The target is a DUF3168 domain-containing protein from Spirochaetales.

Target sequence: MSDNRDLYIEEGITNAVKILLTGRVNELLGESEFQIAPLEFSDRWSAAPAGVGAVAPVLRLSECERAEKERIVRLDAYSLTIRLVIPEGPDSERNAYAYGAVIGKALAEDPTLGGVVDRAVLTAKKYISPKTAFNGEGWEAVFTLRLTTEGMTV

Starting minibinder sequence: SDEIEEKMDELLDWMKKQPRHVRKRRRALKNVYDRYIKGGGKKIDSQMIRVNLEIIKGNVRLPKRLRRVIKELMKLLKEAEEEEDSN

The two are predicted to dock like this:
């Protein structure tokens, strides 16, 4: 009973984040004065993004915490990471920062992800410089969302 | 468009009479649907409606009729999105 009710919410959350990233986030990226590659998903791959094409985010839903406010009300909390590998180039670092700002803005505009969750908050931004002077690599960015939803145990 | 509205109204009317957890999902669905209508049928809103419908279908005990209504709503919305992409 309770297991089946929650089985689809994780997929819903993941899909809602994908919609945010390919919808409003890409709109905001396109309005930027900078040339920032749009975000795009492929069912088949976790491939590194093409330099001129798009950036393919990797999403990982990594935890669910449960808190009970009242006997009949539970609060589920999820942590979702969005990992981007930004194309190599002179603007790679600036573009990493831009993705973070734009994702934050898009989320602030729709903090329930179309009602899929009760609250979604960007709680962490991590920017990782390329490790090799070889320079076949661009910057990496990892953004952590905390998502909460209320459910009924019975 | 008229068919989408008719089926959405049927679903929302049924959900209105259900327990709290279903009515919460009804409010979410109605809000994104209203945004979809006000915005002229934008693809991003249609996609978010479909996510809400999937959650309802997987997490709410529904009569057979309403499960079919949801499936047909998702099909109609997907078709409208594809027609918009073709223009």

All structures here are computed, and every binding outcome is predicted from them rather than measured.

## Candidate 1: serine at 54

With serine in place of Glu54, in the binder's third helix, the design is predicted to be a better binder than its parent, the starting sequence. The glutamate has no stable contact with the target. Serine hydrogen-bonds to the backbone of target Arg5 and rests against target Leu7, with which it also shares a backbone-to-backbone hydrogen bond.

Nearby, binder Val51 meets target Val116, binder Lys57 meets target Asp6, and binder Asn59 bonds to the backbone of target Leu7. A small side chain probably lets this target loop lie closer to the helix. The candidate becomes the parent.

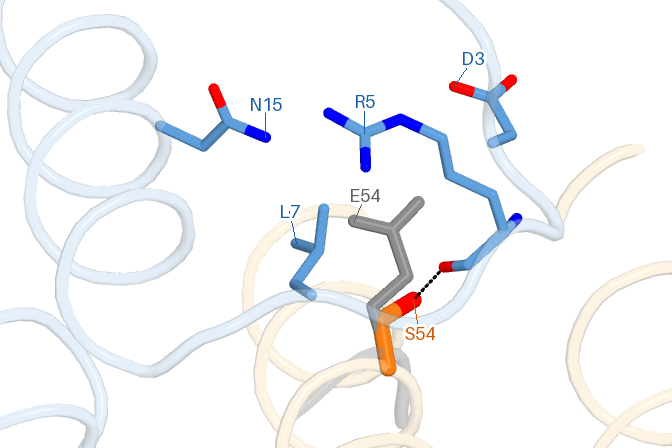
Serine (orange) in place of binder Glu54 (gray), with target Asp3, Arg5, Leu7 and Asn15 in blue. Throughout, dashed lines are the polar contacts of just the one model drawn; the discussion ignores those that don't recur across predictions.

## Candidate 2: tyrosine at 21

With tyrosine in place of His21, in the binder's second helix, the complex is expected to form more readily. Histidine only grazes target Met152, whereas tyrosine lies against both Gly151 and Met152, in a loop near the target's C-terminus. The longer side chain plausibly spans a gap that histidine leaves open. This swap is carried forward.

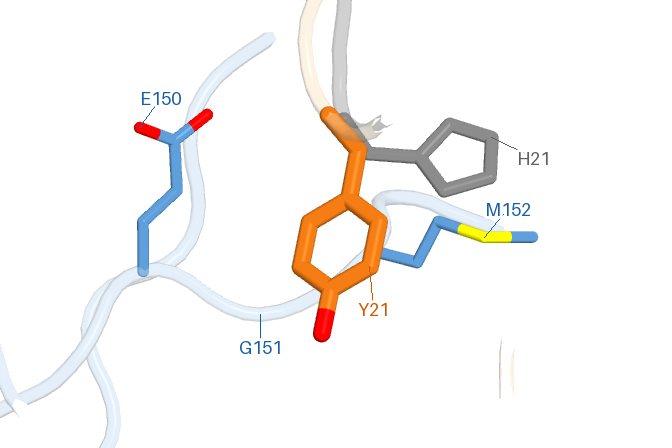
Tyrosine in place of binder His21, with target Glu150, Gly151 and Met152.

## Candidate 3: lysine at 74

Given lysine in place of Met74, in its fourth helix, the binder shows about the same predicted affinity as the parent. Methionine touches target Asn4. Lysine keeps that contact and reaches target Asp3, hydrogen-bonding to its backbone, but binder Lys57 loses its bond to the backbone of target Asn4. Gain and loss may cancel, and the parent stays.

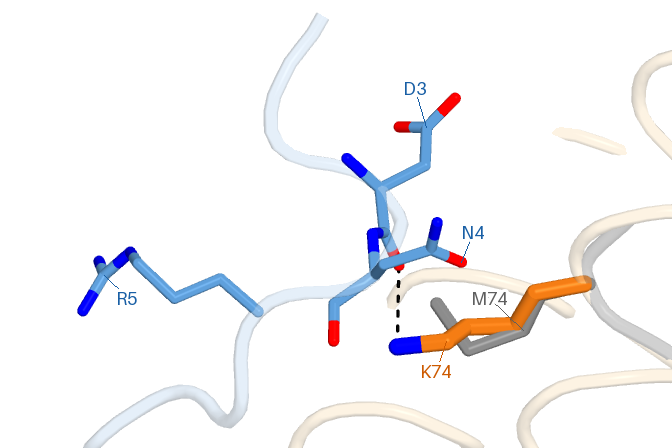
Lysine in place of binder Met74, with target Asp3, Asn4 and Arg5.

## Candidate 4: tyrosine at 52

Tyrosine in place of Asn52, in the binder's third helix, gives a large loss of predicted affinity. Asparagine hydrogen-bonds to the backbone of target Gly114. The variant cannot be placed reliably on the target, so its contacts are unknown. A likely explanation is that a compact amide fits against this glycine-containing loop, where a bulky ring has too little room. Asn52 stays.

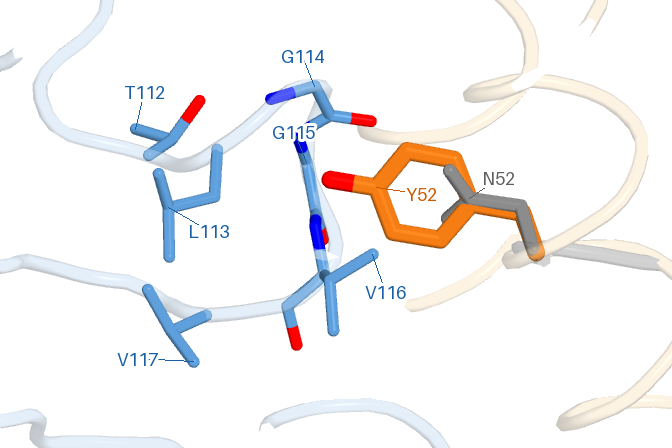
Tyrosine in place of binder Asn52, laid onto the parent's pose, with target residues Thr112 to Val117.

## Candidate 5: tyrosine at 55

Tyrosine in place of Ile55, also in the third helix, is predicted to leave the binder far less able to bind. Isoleucine nestles among target Ile9, Gly12 and Val116, a nonpolar patch suited to a branched hydrocarbon. No trustworthy arrangement emerges for the variant, so it is only an inference that tyrosine is too long, or its hydroxyl too polar, for this space. The swap is dropped.

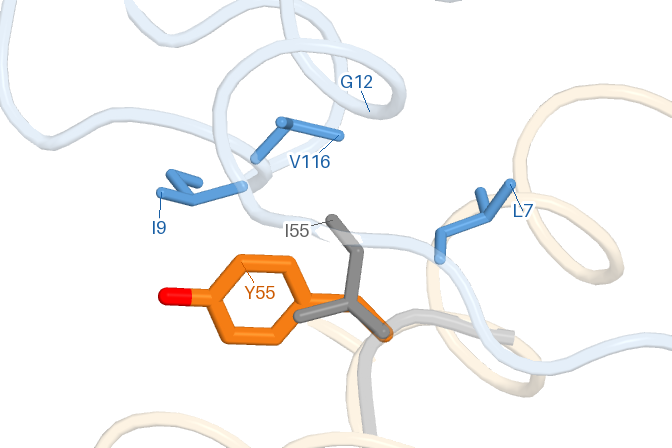
Tyrosine in place of binder Ile55, with target Leu7, Ile9, Gly12 and Val116.

## Candidate 6: tyrosine at 35

With tyrosine in place of Arg35, in the binder's second helix, modelled binding is reduced. Arginine forms a salt bridge with target Asp110, while the uncharged tyrosine finds no lasting partner. Binder Ile44 gains contact with target Ile19, but binder Val51 parts from target Val116 and binder Lys78 loses its salt bridge to target Asp3. The missing charge pair at position 35 is the simplest explanation, and the arginine is kept.

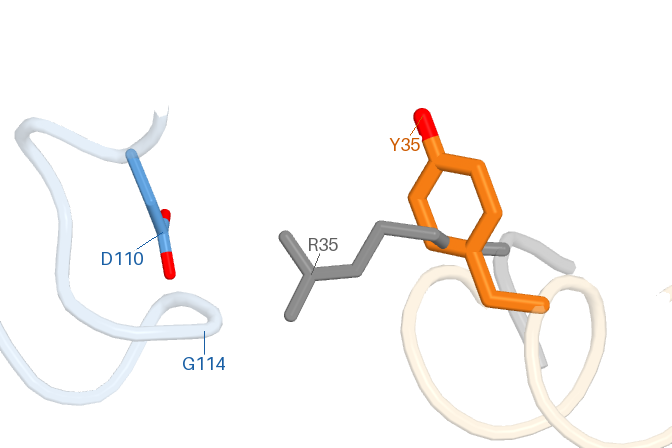
Tyrosine in place of binder Arg35, with target Asp110 and Gly114.

## Candidate 7: asparagine at 25

Asparagine in place of Arg25, in the binder's second helix, is predicted to make a far worse binder than the parent. Arginine hydrogen-bonds to target Thr149 and to the backbone of target Gly115 and Val116. Asparagine holds on to nothing in the target. Although it can donate hydrogen bonds, it is probably too short to reach these partners. The parent is unchanged.

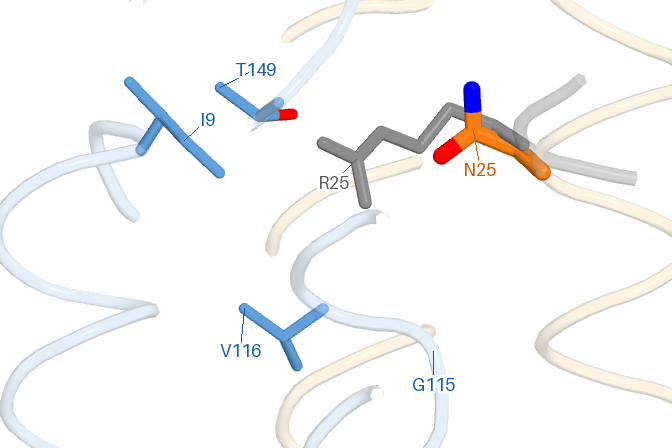
Asparagine in place of binder Arg25, with target Ile9, Gly115, Val116 and Thr149.

## Candidate 8: leucine at 25

With leucine in place of binder Arg25, the complex is expected to form less readily. Leucine's side chain cannot make arginine's hydrogen bonds and finds no persistent contact of its own. Binder Ser54 also loses its hold on target Leu7, and binder Lys57 its bond to the backbone of target Asn4.

Both swaps at 25 suggest a need for length and hydrogen-bond donors together, although the contacts do not explain why leucine costs less than asparagine. Arg25 stays.

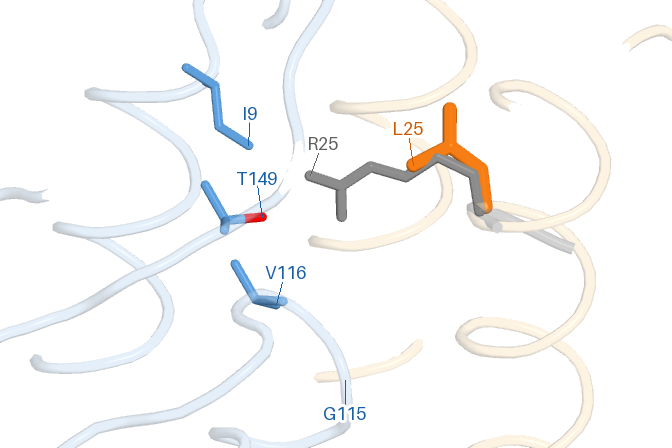
Leucine in place of binder Arg25, with target Ile9, Gly115, Val116 and Thr149.

## Candidate 9: glutamine at 44

Given glutamine in place of Ile44, in its third helix, the binder shows a predicted gain in affinity. Isoleucine sits against Gly23 in a target helix. Glutamine instead leans on target Ile19 and hydrogen-bonds to the backbone of target Arg24. Its combination of a nonpolar stem and a polar tip seems to outweigh a lost contact between binder Ile55 and target Val116. This candidate is the new parent.

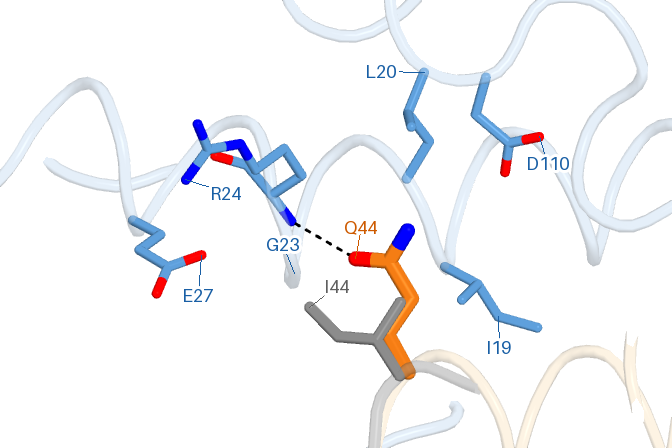
Glutamine in place of binder Ile44, with target residues including Ile19, Gly23 and Arg24.

## Candidate 10: alanine at 50

Alanine in place of Arg50, in the binder's third helix, leaves predicted affinity about level. The salt bridge to target Asp3 disappears and alanine makes no regular contact, while binder Arg25 picks up a hydrogen bond to target Thr149 that the current parent lacks. Either the bridge contributes little or that bond compensates. The swap is not adopted.

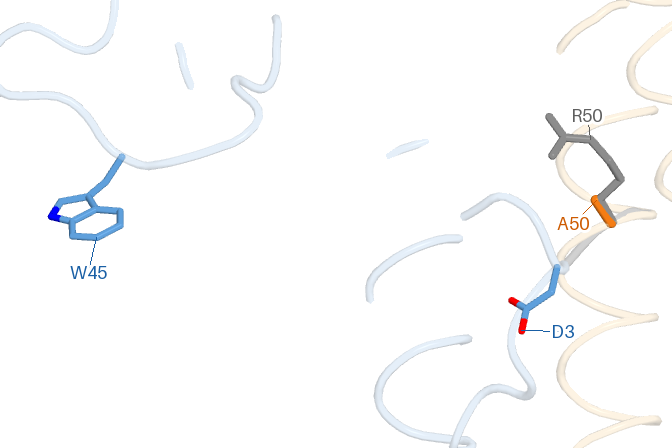
Alanine in place of binder Arg50, with target Asp3 and Trp45.

## Candidate 11: tyrosine at 48

Tyrosine in place of Met48, in the third helix, is expected to leave the binder about as able to bind. Both side chains cover target Ala16, Ile19, Leu113 and Gly114. This largely nonpolar patch apparently accepts either a flexible chain or a ring, in contrast to the sites facing binder positions 52 and 55. The parent keeps methionine.

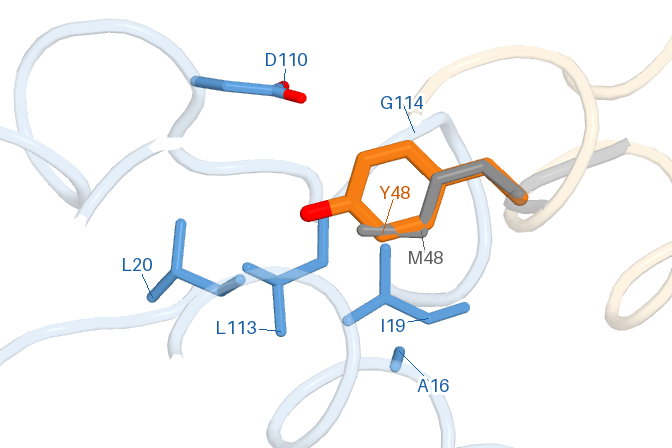
Tyrosine in place of binder Met48, with target residues including Ala16, Ile19, Leu113 and Gly114.

## Candidate 12: arginine at 57

With arginine in place of Lys57, in the binder's third helix, computed binding is essentially unaltered. Either residue lies against target Asp6, forms a salt bridge with it and bonds to the backbone of target Asn4, so a long, positive side chain seems sufficient. A new hydrogen bond from binder Lys24 to target Thr149 brings no evident benefit, and Lys57 remains.

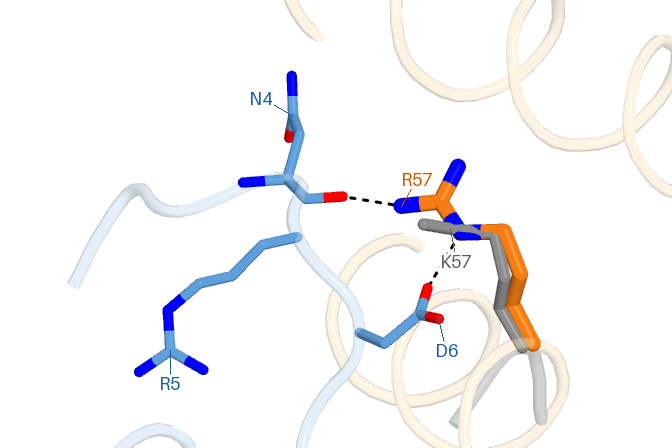
Arginine in place of binder Lys57, with target Asn4, Arg5 and Asp6.

## Candidate 13: glutamine at 21

Glutamine in place of binder Tyr21 is predicted to make about as good a binder as the parent. It keeps the contact with target Met152 and hydrogen-bonds to the backbone of target Gly151, where tyrosine simply rests. Reaching this loop may therefore matter more than having a ring.

Elsewhere, binder Lys24 gains a salt bridge to target Glu150, binder Arg25 bonds to target Thr149, and target Ile9 trades binder Ile55 for Asn59. Tyr21 is retained.

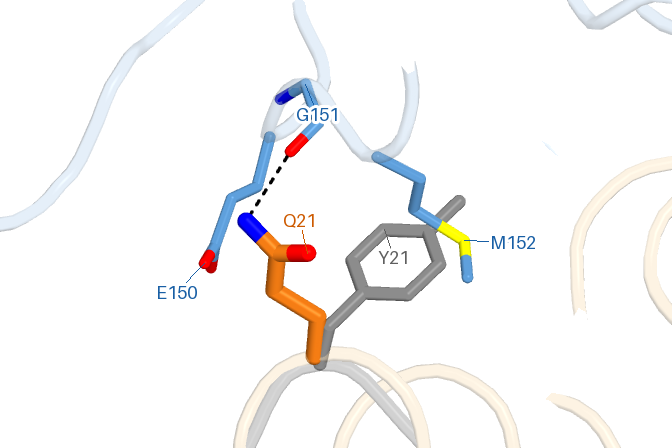
Glutamine in place of binder Tyr21, with target Glu150, Gly151 and Met152.

## Candidate 14: leucine at 25, with Gln44

With leucine in place of binder Arg25, now in the parent carrying Gln44, the complex is predicted to form less readily. Here arginine bonds to the backbone of target Val116, and leucine again fails to engage the target. Binder Ile55 also slips off target Ile9. A loss in two different parents strengthens the case for arginine's polar reach, and the swap is discarded.

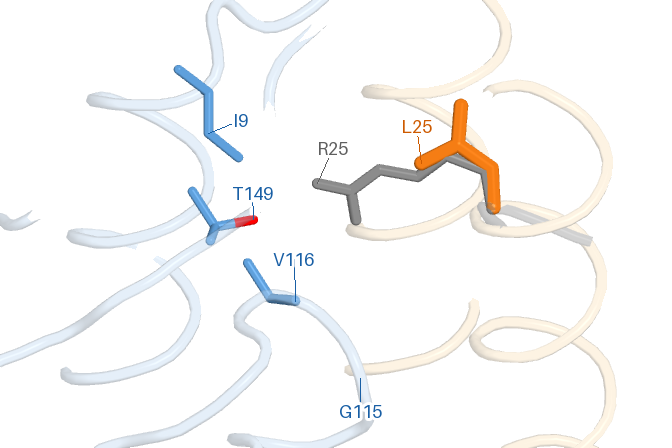
Leucine in place of binder Arg25, with target Ile9, Gly115, Val116 and Thr149.

## Candidate 15: glutamate at 78

Glutamate in place of Lys78, in the binder's fourth helix, gives rough parity in predicted affinity. Lysine touches target Met1 and forms a salt bridge with target Asp3. Glutamate instead hydrogen-bonds to target Ser2 and Asn4, and binder Arg50 also bonds to that asparagine. The target's N-terminus seems to offer partners for either charge. The parent stands.

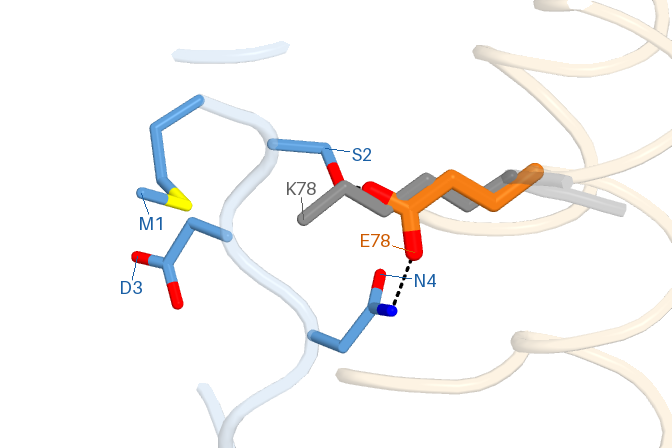
Glutamate in place of binder Lys78, with target Met1, Ser2, Asp3 and Asn4.

## Candidate 16: histidine at 78

Histidine in place of Lys78 is expected to leave the binder about as able to bind as before. It merely brushes target Met1 and Asp3, giving up lysine's salt bridge, while binder Lys24 gains a hydrogen bond to target Thr149. Together with the glutamate result, this suggests that the bridge is dispensable. The swap is not carried forward.

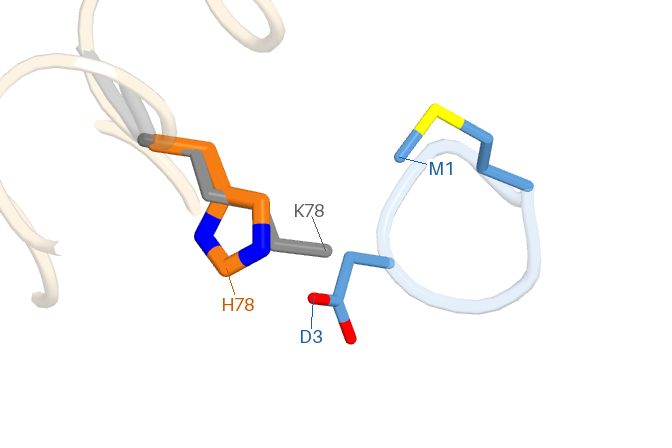
Histidine in place of binder Lys78, with target Met1 and Asp3.

## Candidate 17: lysine at 74, with Gln44

With lysine in place of binder Met74 in the current parent, modelled binding is about the same. Contact shifts from target Asn4 to target Asp3, including a hydrogen bond to its backbone, and binder Lys24 bonds to target Thr149. Polar groups must give up water to form such bonds, which may explain the lack of benefit. The parent stays.

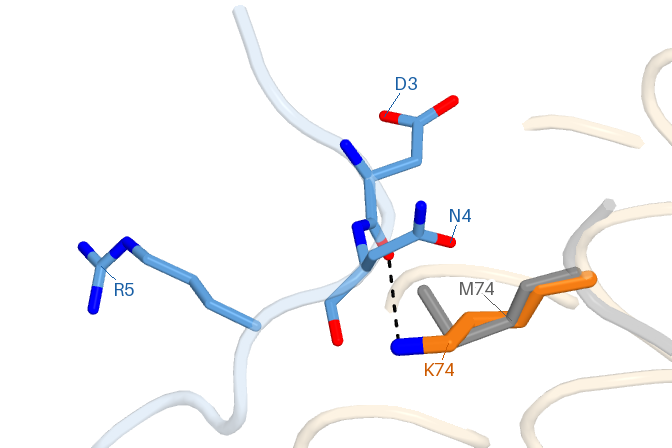
Lysine in place of binder Met74, with target Asp3, Asn4 and Arg5.

## The resulting design

The best design overall is candidate 9, with tyrosine in place of His21, glutamine in place of Ile44 and serine in place of Glu54. It is predicted to bind far better than the start, and its interface is modelled with confidence.

Final sequence: SDEIEEKMDELLDWMKKQPRYVRKRRRALKNVYDRYIKGGGKKQDSQMIRVNLSIIKGNVRLPKRLRRVIKELMKLLKEAEEEEDSN

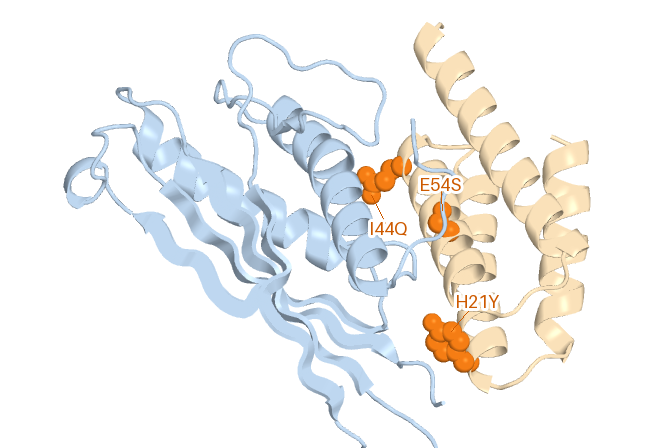
The whole final complex, with the target pale blue, the binder pale orange and binder side chains Tyr21, Gln44 and Ser54 as orange spheres.

## What this target wants

The predictions favor a binder that hydrogen-bonds to the backbone of the target's Gly114 to Val116 loop and covers the nonpolar surface beside it. On the binder, that means a long donor, arginine, at 25, a compact amide at 52, a branched hydrophobic residue at 55, and methionine or tyrosine at 48. A positive charge at 35 pairs with target Asp110.

Around this core, they favor a small serine at binder position 54 against target Leu7, glutamine at 44 to reach the backbone of target Arg24, and tyrosine or glutamine at 21 to meet target Gly151 and Met152. Lysine and arginine serve alike at 57, and positions 50, 74 and 78 tolerate the swaps tried without gaining from them. The changes to avoid, by these predictions, are tyrosine at 52 or 55, a shorter uncharged residue at 25, loss of the charge at 35 and a return to glutamate at 54.